# Changing an antibody against ribosomal protein uL30

The starting design is an antibody Fv set against bacterial uL30, a protein of the large ribosomal subunit.

Target: MTKVRIKQIRSAIDRSTKQKRTLQALGLRKINASVEHQLNDNIRGMIFRVSHLVEVEEISGTDGSETKAAGGQSVNAIAEEE

Starting design: VH: DVQLQESGPSLVKPSQTLSLTCSVTGDSAAPALWSWIRKFPGNRLEYMGYVVTESFAFYNPSLKSRISITRDTSKNQYYLDLNSVTTEDTATYYCANGRGDYWGQGTLVTVSA VL: DIVLTQSPATLSVTPGNSVSLSCRASQSIDDDLHWYQQKSHESPRLLIKAASTLQSGIPSRFSGSGSGTDFTLSINSVETEDFGMYFCQQYYTELITFGGGTKLEIK

Folding the sequences together gives this model.
């Protein structure tokens, strides 16, 4: 199970509707915004579509009491609390 | 501006593993995905796959049993391992960013006894 | 796999004339198509992205058109530096595929 942080590094202005919808589906709304997701084929496909607009960093699982929920649409809530 | 440079052996024997490194330099942010592409004699191009994180990749199904693409973010490098090569794997190997926006110079790998 | 068929395989042209290169996809790929130039002993160079968007730094004599299954790269007034191979590439799916190429050569 791989968890990633996805950061929007380029603006969606002047990008196709498909790219804008993909960013929205990831939970990214503006440059420098970040979201966390558990990687799966669907998330990988979204990253592929907007690969020139984002950067991706693998996260060691942040298990334990200090973890707060990110604004992302993660389904890995059991391991992260909050 | 991003520069990509392939490195590794130019000659590999059949049945061995072909291992290549792509080194990334420049002022680009850490890009989302990095690709390997090869060009066979006769100018046919084949997309091999890409890596997203240090261990999460997409592979061309025709190579899936033999290919591994990995990344070391601390070194700004990513790697190609192609197992059990044959002479049909002789090609120029390129690393590229994303979906092919920028390409390395390419490195010819010959598979021969 | 999405097959891209490029035609003609070879195109001989006198510098100064204009040419069009064809790329046809086996299924609709919207506008998810790049065009590349590759000269001898060089790596591929992105010319056109998303079927019709000229890449920064590419001369305006290059243009792209089409969507769906039929795509065209046009070179207005070919210059001697333009000779070489041209490839189309689709990225509609994660399994990126390339056309077989068109060789543009001096007549």
């Amino acid at each position: 199970m791989t968890k990633v942080r996805i950061k929007q590094i380029r603006s969606a202005i002047d990008r196709s509707t498909k790219q804008k919808r993909t960013l929205q589906a990831l939970g990214l709304r503006k440059i420098n915004a970040s979201v966390e997701h558990q990687l799966n084929d669907n998330i990988r496909g979204m990253i592929f579509r907007v690969s020139h607009l984002v950067e991706v960093e693998e996260i060691s699982g942040t298990d334990g009491s200090e973890t707060k929920a990110a604004g992302g649409q993660s389904v890995n809530a059991i391991a992260e609390e909050e | 501006d991003v520069q990509l440079q392939e490195s590794g052996p130019s000659l590999v024997k059949p049945s061995q593993t072909l291992s290549l490194t792509c080194s990334v330099t420049g002022d680009s942010a850490a890009p989302a995905l990095w690709s390997w592409i090869r060009k066979f004699p006769g100018n046919r191009l084949e997309y091999m796959g890409y890596v997203v994180t240090e261990s999460f990749a997409f592979y061309n199904p025709s190579l899936k049993s033999r290919i591994s693409i990995t990344r070391d973010t601390s070194k700004n490098q990513y790697y190609l391992d192609l197992n059990s090569v044959t002479t049909e794997d002789t090609a120029t190997y390129y690393c590229a960013n994303g979906r092919g926006d920028y390409w390395g110079q390419g490195t010819l790998v010959t598979v021969s006894a | 796999d999405i097959v891209l068929t490029q035609s003609p395989a070879t195109l001989s042209v006198t510098p100064g004339n204009s040419v069009s290169l064809s790329c046809r996809a086996s299924q609709s790929i919207d506008d998810d198509l790049h065009w590349y130039q590759q000269k001898s002993h060089e790596s591929p160079r992105l010319l056109i992205k998303a079927a019709s968007t000229l890449q920064s730094g590419i001369p305006s004599r290059f243009s792209g058109s089409g969507s769906g299954t039929d795509f065209t790269l046009s070179i207005n007034s070919v210059e001697t530096e333009d000779f070489g191979m041209y490839f189309c590439q689709q990225y509609y799916t994660e399994l990126i595929t390339f056309g077989g190429g068109t060789k543009l050569e001096i007549k």

Binder residues are marked HC (heavy chain) or LC (light chain) and numbered sequentially along each chain; unmarked residues are the target's. Every structure and binding effect here is predicted by computation, not measured.

The Fv sits over a helical stretch of the target, with HC Leu33, Tyr50 and Arg99 and LC Tyr91, Glu94 and Ile96 gathered around Phe48. CDR-H2 reaches the strand residues Val56 and Glu58, while LC Asp30 and Asp32 form salt bridges with Lys18. Each design is built on, and compared with, the best design so far.

## 1. What does LC Ile96 to Val do?

Result: The predicted effect is positive, and the change is kept. This CDR-L3 residue rests against Phe48 before and after, while HC Arg99 gains a hydrogen bond to the Phe48 backbone. The smaller hydrophobic side chain may let its neighbors settle closer.

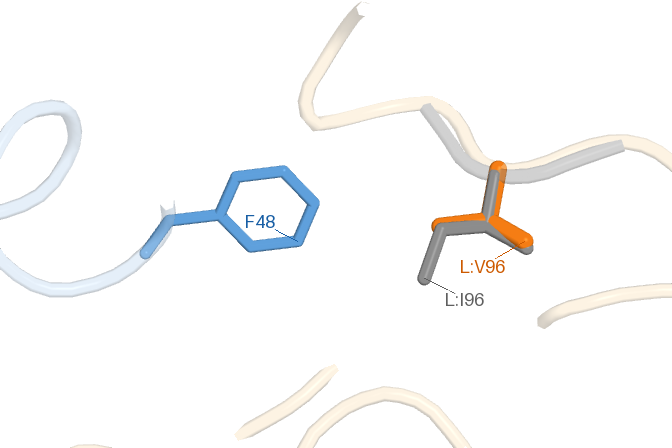
LC Ile96 to Val beside Phe48, with the old side chain gray, the new one orange and the target blue. Dashes in these pictures mark polar contacts in a single prediction; the text goes by what most predictions agree on, which may be fewer bonds.

## 2. What about HC Ser55 to Asp with LC Tyr92 to His?

Result: Predicted binding is weaker. HC position 55, in CDR-H2, makes no lasting contact either way, and LC position 92, in CDR-L3, still only grazes Lys18 and Arg49. HC Glu54 loses its backbone hydrogen bond to Glu58, perhaps because the added acid is unwelcome near that glutamate.

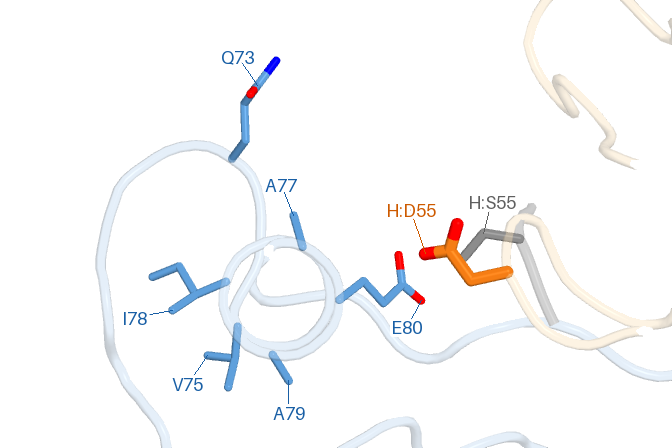
HC Ser55 to Asp, with target residues including Gln73, Ile78 and Glu80.

## 3. How do LC Thr93 to Phe and LC Val96 to Leu fare?

Result: The predicted effect is negative. LC Phe93 only brushes Phe48, as threonine does, and LC Leu96 keeps valine's contact there. HC Arg99 loses its bond to the Phe48 backbone and HC Phe58 leaves Arg44, suggesting that the extra CDR-L3 bulk displaces neighbors.

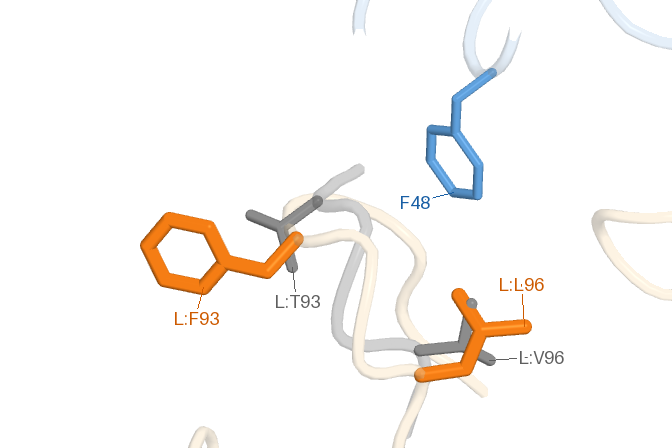
LC Val96 to Leu and LC Thr93 to Phe, with Phe48.

## 4. What follows from HC Phe56 to Tyr and HC Arg99 to Tyr?

Result: Predicted binding is stronger, and both changes carry forward. In CDR-H2, HC Tyr56 keeps the ring contacts with Leu39, Asn40 and Arg44 and adds hydrogen bonds to Asp41's side chain and backbone. In CDR-H3, HC Tyr99 retains the Phe48 contacts and lies against His52, giving up arginine's bonds to Arg49 and His52. Tyrosine's pairing of ring and hydroxyl plausibly suits both sites, though their contributions cannot be separated.

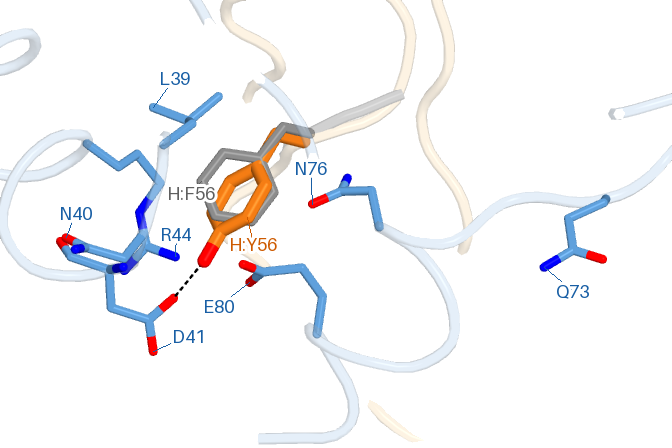
HC Phe56 to Tyr, with Leu39, Asn40, Asp41 and Arg44.

## 5. What about HC Tyr56 to Asn with HC Tyr99 to Ala?

Result: Predicted binding is much weaker. HC Asn56 reaches only Leu39 and HC Ala99 only His52. Removing both rings strips away their contacts with Asn40, Asp41, Arg44 and Phe48, the likely cause.

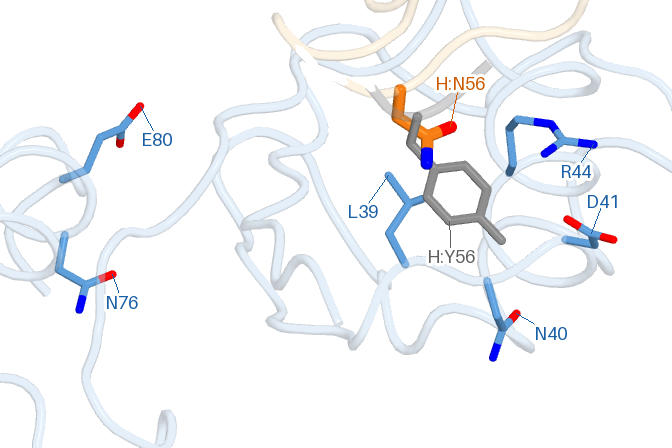
HC Tyr56 to Asn, with Leu39, Asn40, Asp41 and Arg44.

## 6. How do HC Pro31 to Arg and HC Ser55 to Asp fare?

Result: The predicted effect is strongly negative. In CDR-H1, proline's contact with His52 gives way to a positive charge near Arg10, which probably repels it. HC Asp55 hydrogen-bonds to Thr2, but the binder moves and backbone bonds to Arg10, Ser51 and Glu58 disappear.

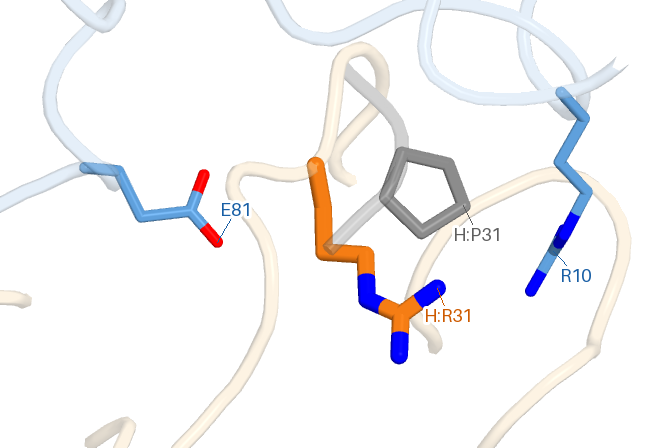
HC Pro31 to Arg, with Arg10 and Glu81.

## 7. What does HC Phe58 to Tyr do?

Result: The predicted effect is about neutral, and the change is not kept. Either ring lies against Arg44 from CDR-H2, and the hydroxyl finds no evident partner.

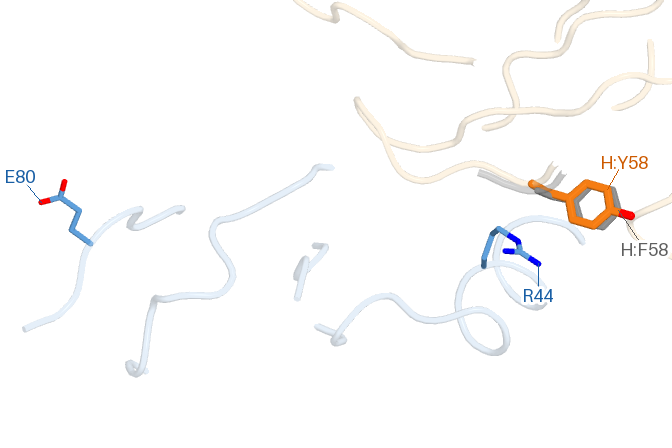
HC Phe58 to Tyr, with Arg44 and Glu80.

## 8. What follows from HC Tyr56 to Arg?

Result: Predicted binding is weaker. Arginine forms a salt bridge with Asp41 and holds on to Leu39, but loses the ring's contacts with Asn40 and Arg44. A matching charge apparently cannot replace a broad aromatic face here.

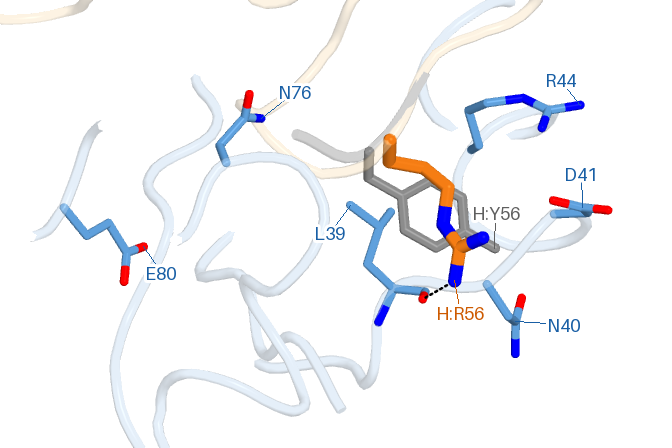
HC Tyr56 to Arg, with Leu39, Asn40, Asp41 and Arg44.

## 9. How does HC Tyr59 to Trp fare?

Result: The predicted effect is strongly negative. This CDR-H2 tyrosine has no persistent target contact, whereas tryptophan meets Asn76. The binder repositions, HC Tyr56 leaves Asn40, and backbone bonds to Arg10 and Glu58 are lost despite new side-chain bonds to Glu58.

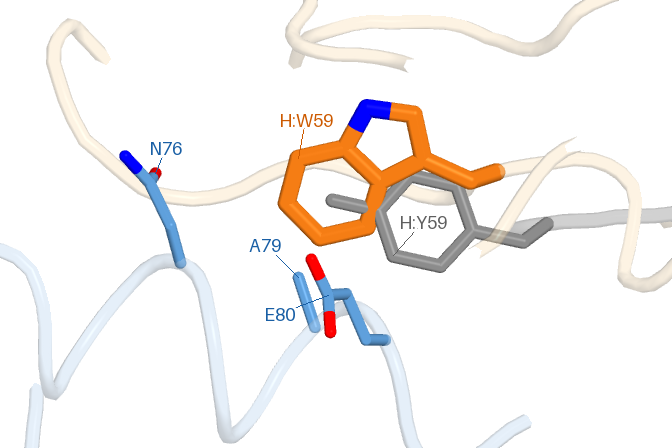
HC Tyr59 to Trp, with Asn76, Ala79 and Glu80.

## 10. What does HC Val52 to Ala do?

Result: Predicted binding is weaker. Valine lightly touches Leu39 and Ile47, while alanine just skims Val56. The binder sits differently, parting HC Tyr50 from Arg44 and HC Tyr56 from Asn40, so valine may be a spacer that seats CDR-H2.

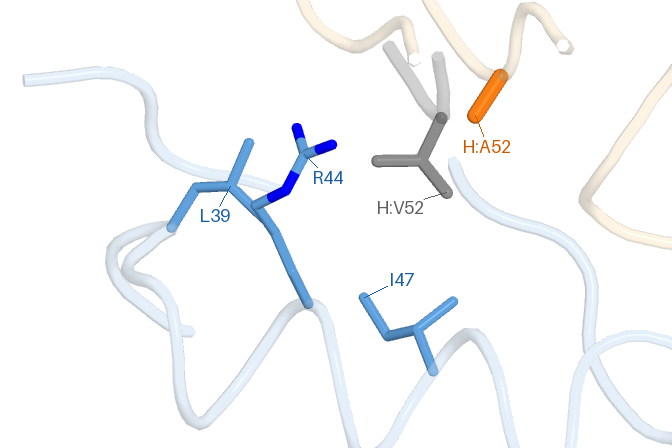
HC Val52 to Ala, with Leu39, Arg44 and Ile47.

## 11. What about HC Tyr59 to Gly?

Result: Predicted binding is much weaker. Neither residue holds the target, so direct contacts do not explain the drop. As with tryptophan, the binder moves, suggesting that this tyrosine supports the loop's shape.

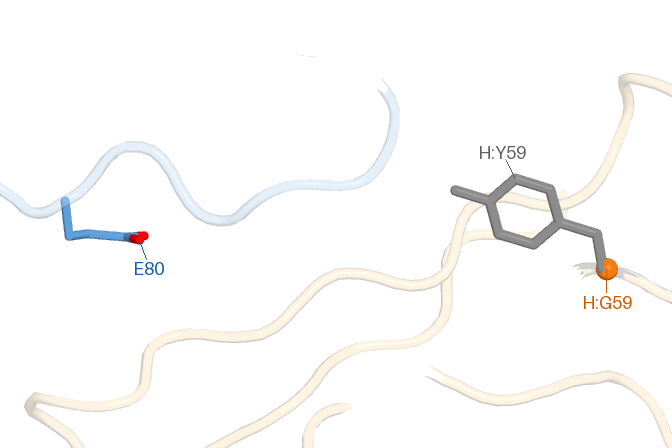
HC Tyr59 to Gly, with Glu80.

## 12. How does LC Asp32 to Glu fare?

Result: Predicted binding is essentially unchanged, so aspartate stays. Both acids form a salt bridge from CDR-L1 to Lys18, and the longer one's added contact with that lysine brings no clear gain.

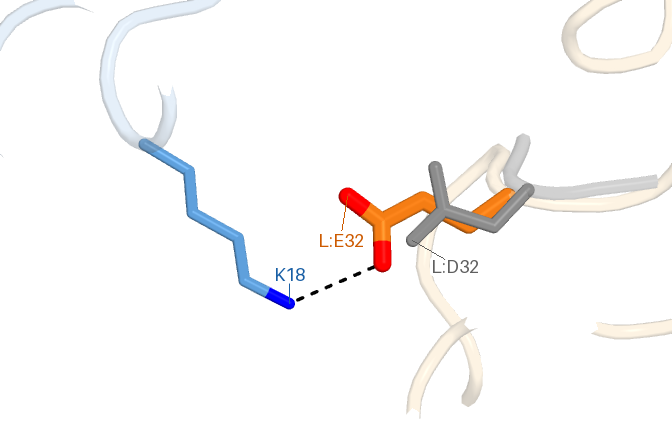
LC Asp32 to Glu, with Lys18.

## 13. What follows from HC Leu33 to Phe?

Result: The predicted effect is strongly negative. Phenylalanine meets Phe48 and Ser51 as leucine does, but its CDR-H1 neighbors lose backbone bonds to Arg10 and Ser51 and contact with His52. The larger ring probably pushes the loop out of place.

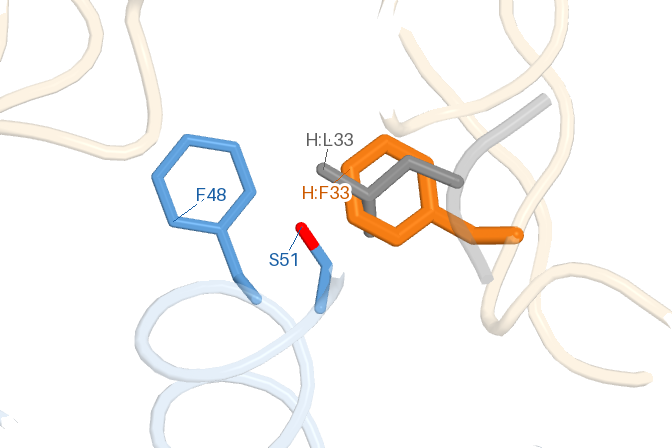
HC Leu33 to Phe, with Phe48 and Ser51.

## 14. What about HC Ala32 to Pro with LC Tyr92 to Asp?

Result: Predicted binding is stronger, and both changes are kept. HC Pro32 stays against Val56 and trades alanine's backbone bond with Ser51 for close contact, possibly stiffening CDR-H1. Where tyrosine only grazes Lys18 and Arg49, LC Asp92 forms a salt bridge with the first and a backbone hydrogen bond to the second. An acid seems suited to this basic patch, but either change could supply the gain.

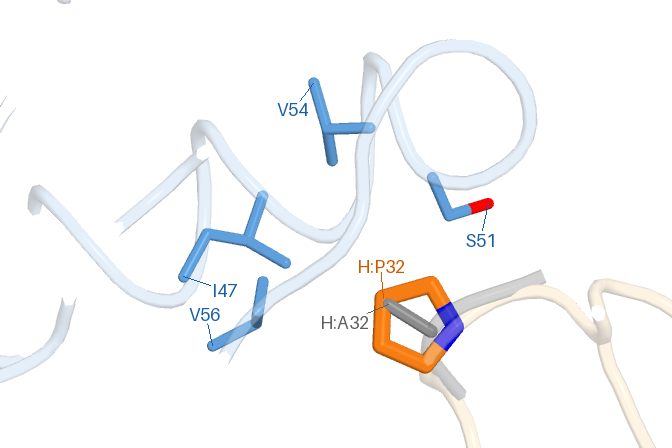
HC Ala32 to Pro, with Ile47, Ser51, Val54 and Val56.

## 15. How do HC Thr53 to Ser and LC Tyr91 to Trp fare?

Result: Predicted binding is much weaker. Lacking threonine's methyl, HC Ser53 loosens CDR-H2's contact with Glu58, and LC Trp91 in CDR-L3 hardly meets Phe48, which tyrosine rests against. HC Pro31 and Asp101 also lose contacts with His52. Both sites may need a close fit.

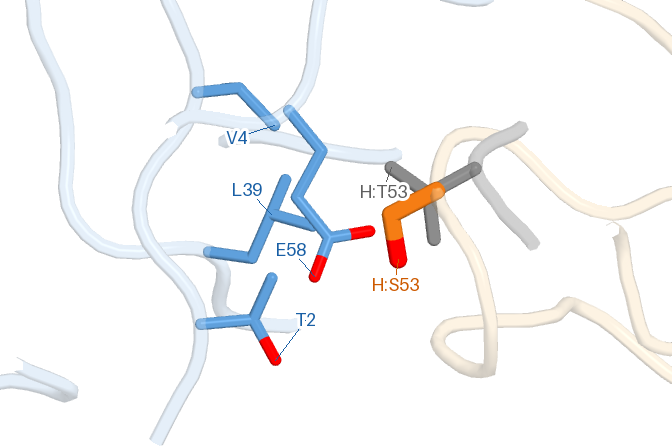
HC Thr53 to Ser, with Thr2, Val4, Leu39 and Glu58.

## 16. What follows from HC Pro31 to Leu and LC Val96 to Ser?

Result: The predicted effect is negative. HC Leu31 loses proline's contacts with Ser51 and His52, and both LC Ser96 and HC Tyr99 let go of Phe48. A small polar residue is probably a poor partner for that hydrophobic ring, though the leucine may share responsibility.

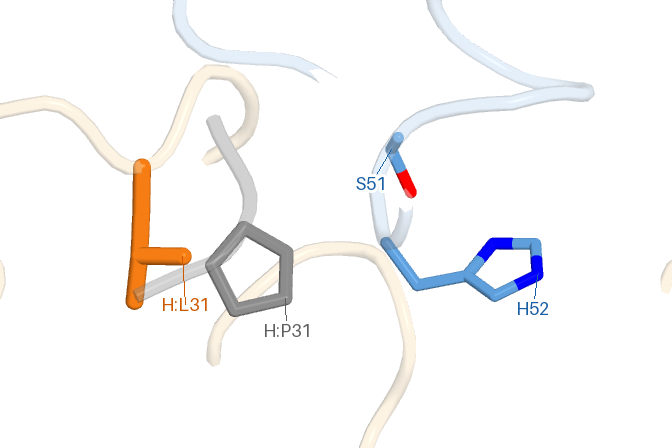
HC Pro31 to Leu, with Ser51 and His52.

## 17. What about HC Pro31 to Gly with LC Asp32 to Glu?

Result: The predicted effect is roughly neutral, and neither change is kept. HC Gly31 leaves His52 and only skims Ser51, while LC Glu32 forms a salt bridge with Arg49 in place of aspartate's faint contact with Lys18. Loss and gain may cancel.

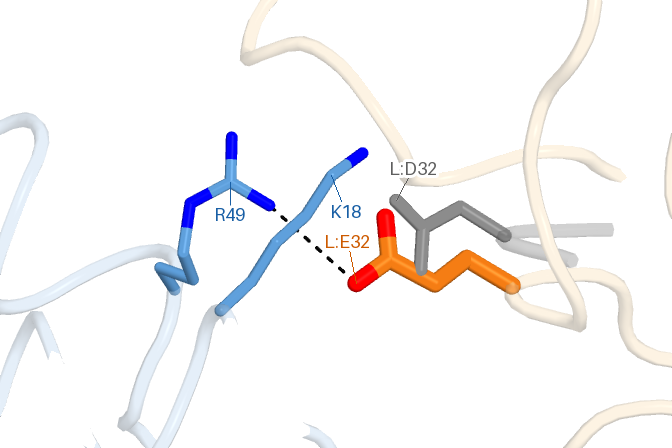
LC Asp32 to Glu, with Lys18 and Arg49.

## Which design comes out best?

Design 14 does, with a confidently modelled interface and much stronger predicted binding than the start. It carries HC Pro32, Tyr56 and Tyr99 and LC Asp92 and Val96.

Final design: VH: DVQLQESGPSLVKPSQTLSLTCSVTGDSAAPPLWSWIRKFPGNRLEYMGYVVTESYAFYNPSLKSRISITRDTSKNQYYLDLNSVTTEDTATYYCANGYGDYWGQGTLVTVSA VL: DIVLTQSPATLSVTPGNSVSLSCRASQSIDDDLHWYQQKSHESPRLLIKAASTLQSGIPSRFSGSGSGTDFTLSINSVETEDFGMYFCQQYDTELVTFGGGTKLEIK

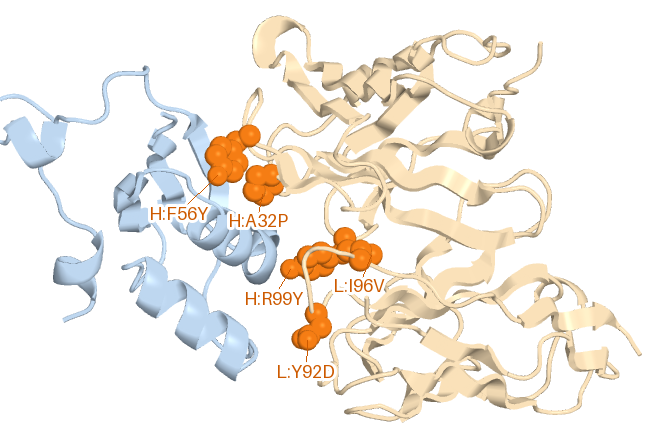
The final complex, with the target pale blue, the binder pale orange and the changed side chains as orange spheres.

## What does this target want from a binder?

The predictions favor a snug hydrophobic and aromatic cluster around Phe48, built from HC Leu33, Tyr50 and Tyr99 and LC Tyr91 and Val96. They favor tyrosine at HC 56, spanning Leu39, Asn40, Asp41 and Arg44, and either phenylalanine or tyrosine at HC 58 beside Arg44. Acids at LC 30, 92 and 94 meet the basic Lys18 and Arg44, while compact CDR-H1 residues lie along Ser51, His52 and Val56.

The predictions disfavor enlarging HC Leu33, shrinking HC Val52, removing the ring at HC 56, and replacing HC Tyr59 with tryptophan or glycine, even though that tyrosine makes no lasting target contact. Paired changes also caution against a positive charge near Arg10, an acid at HC 55, and extra bulk or a small polar residue beside Phe48.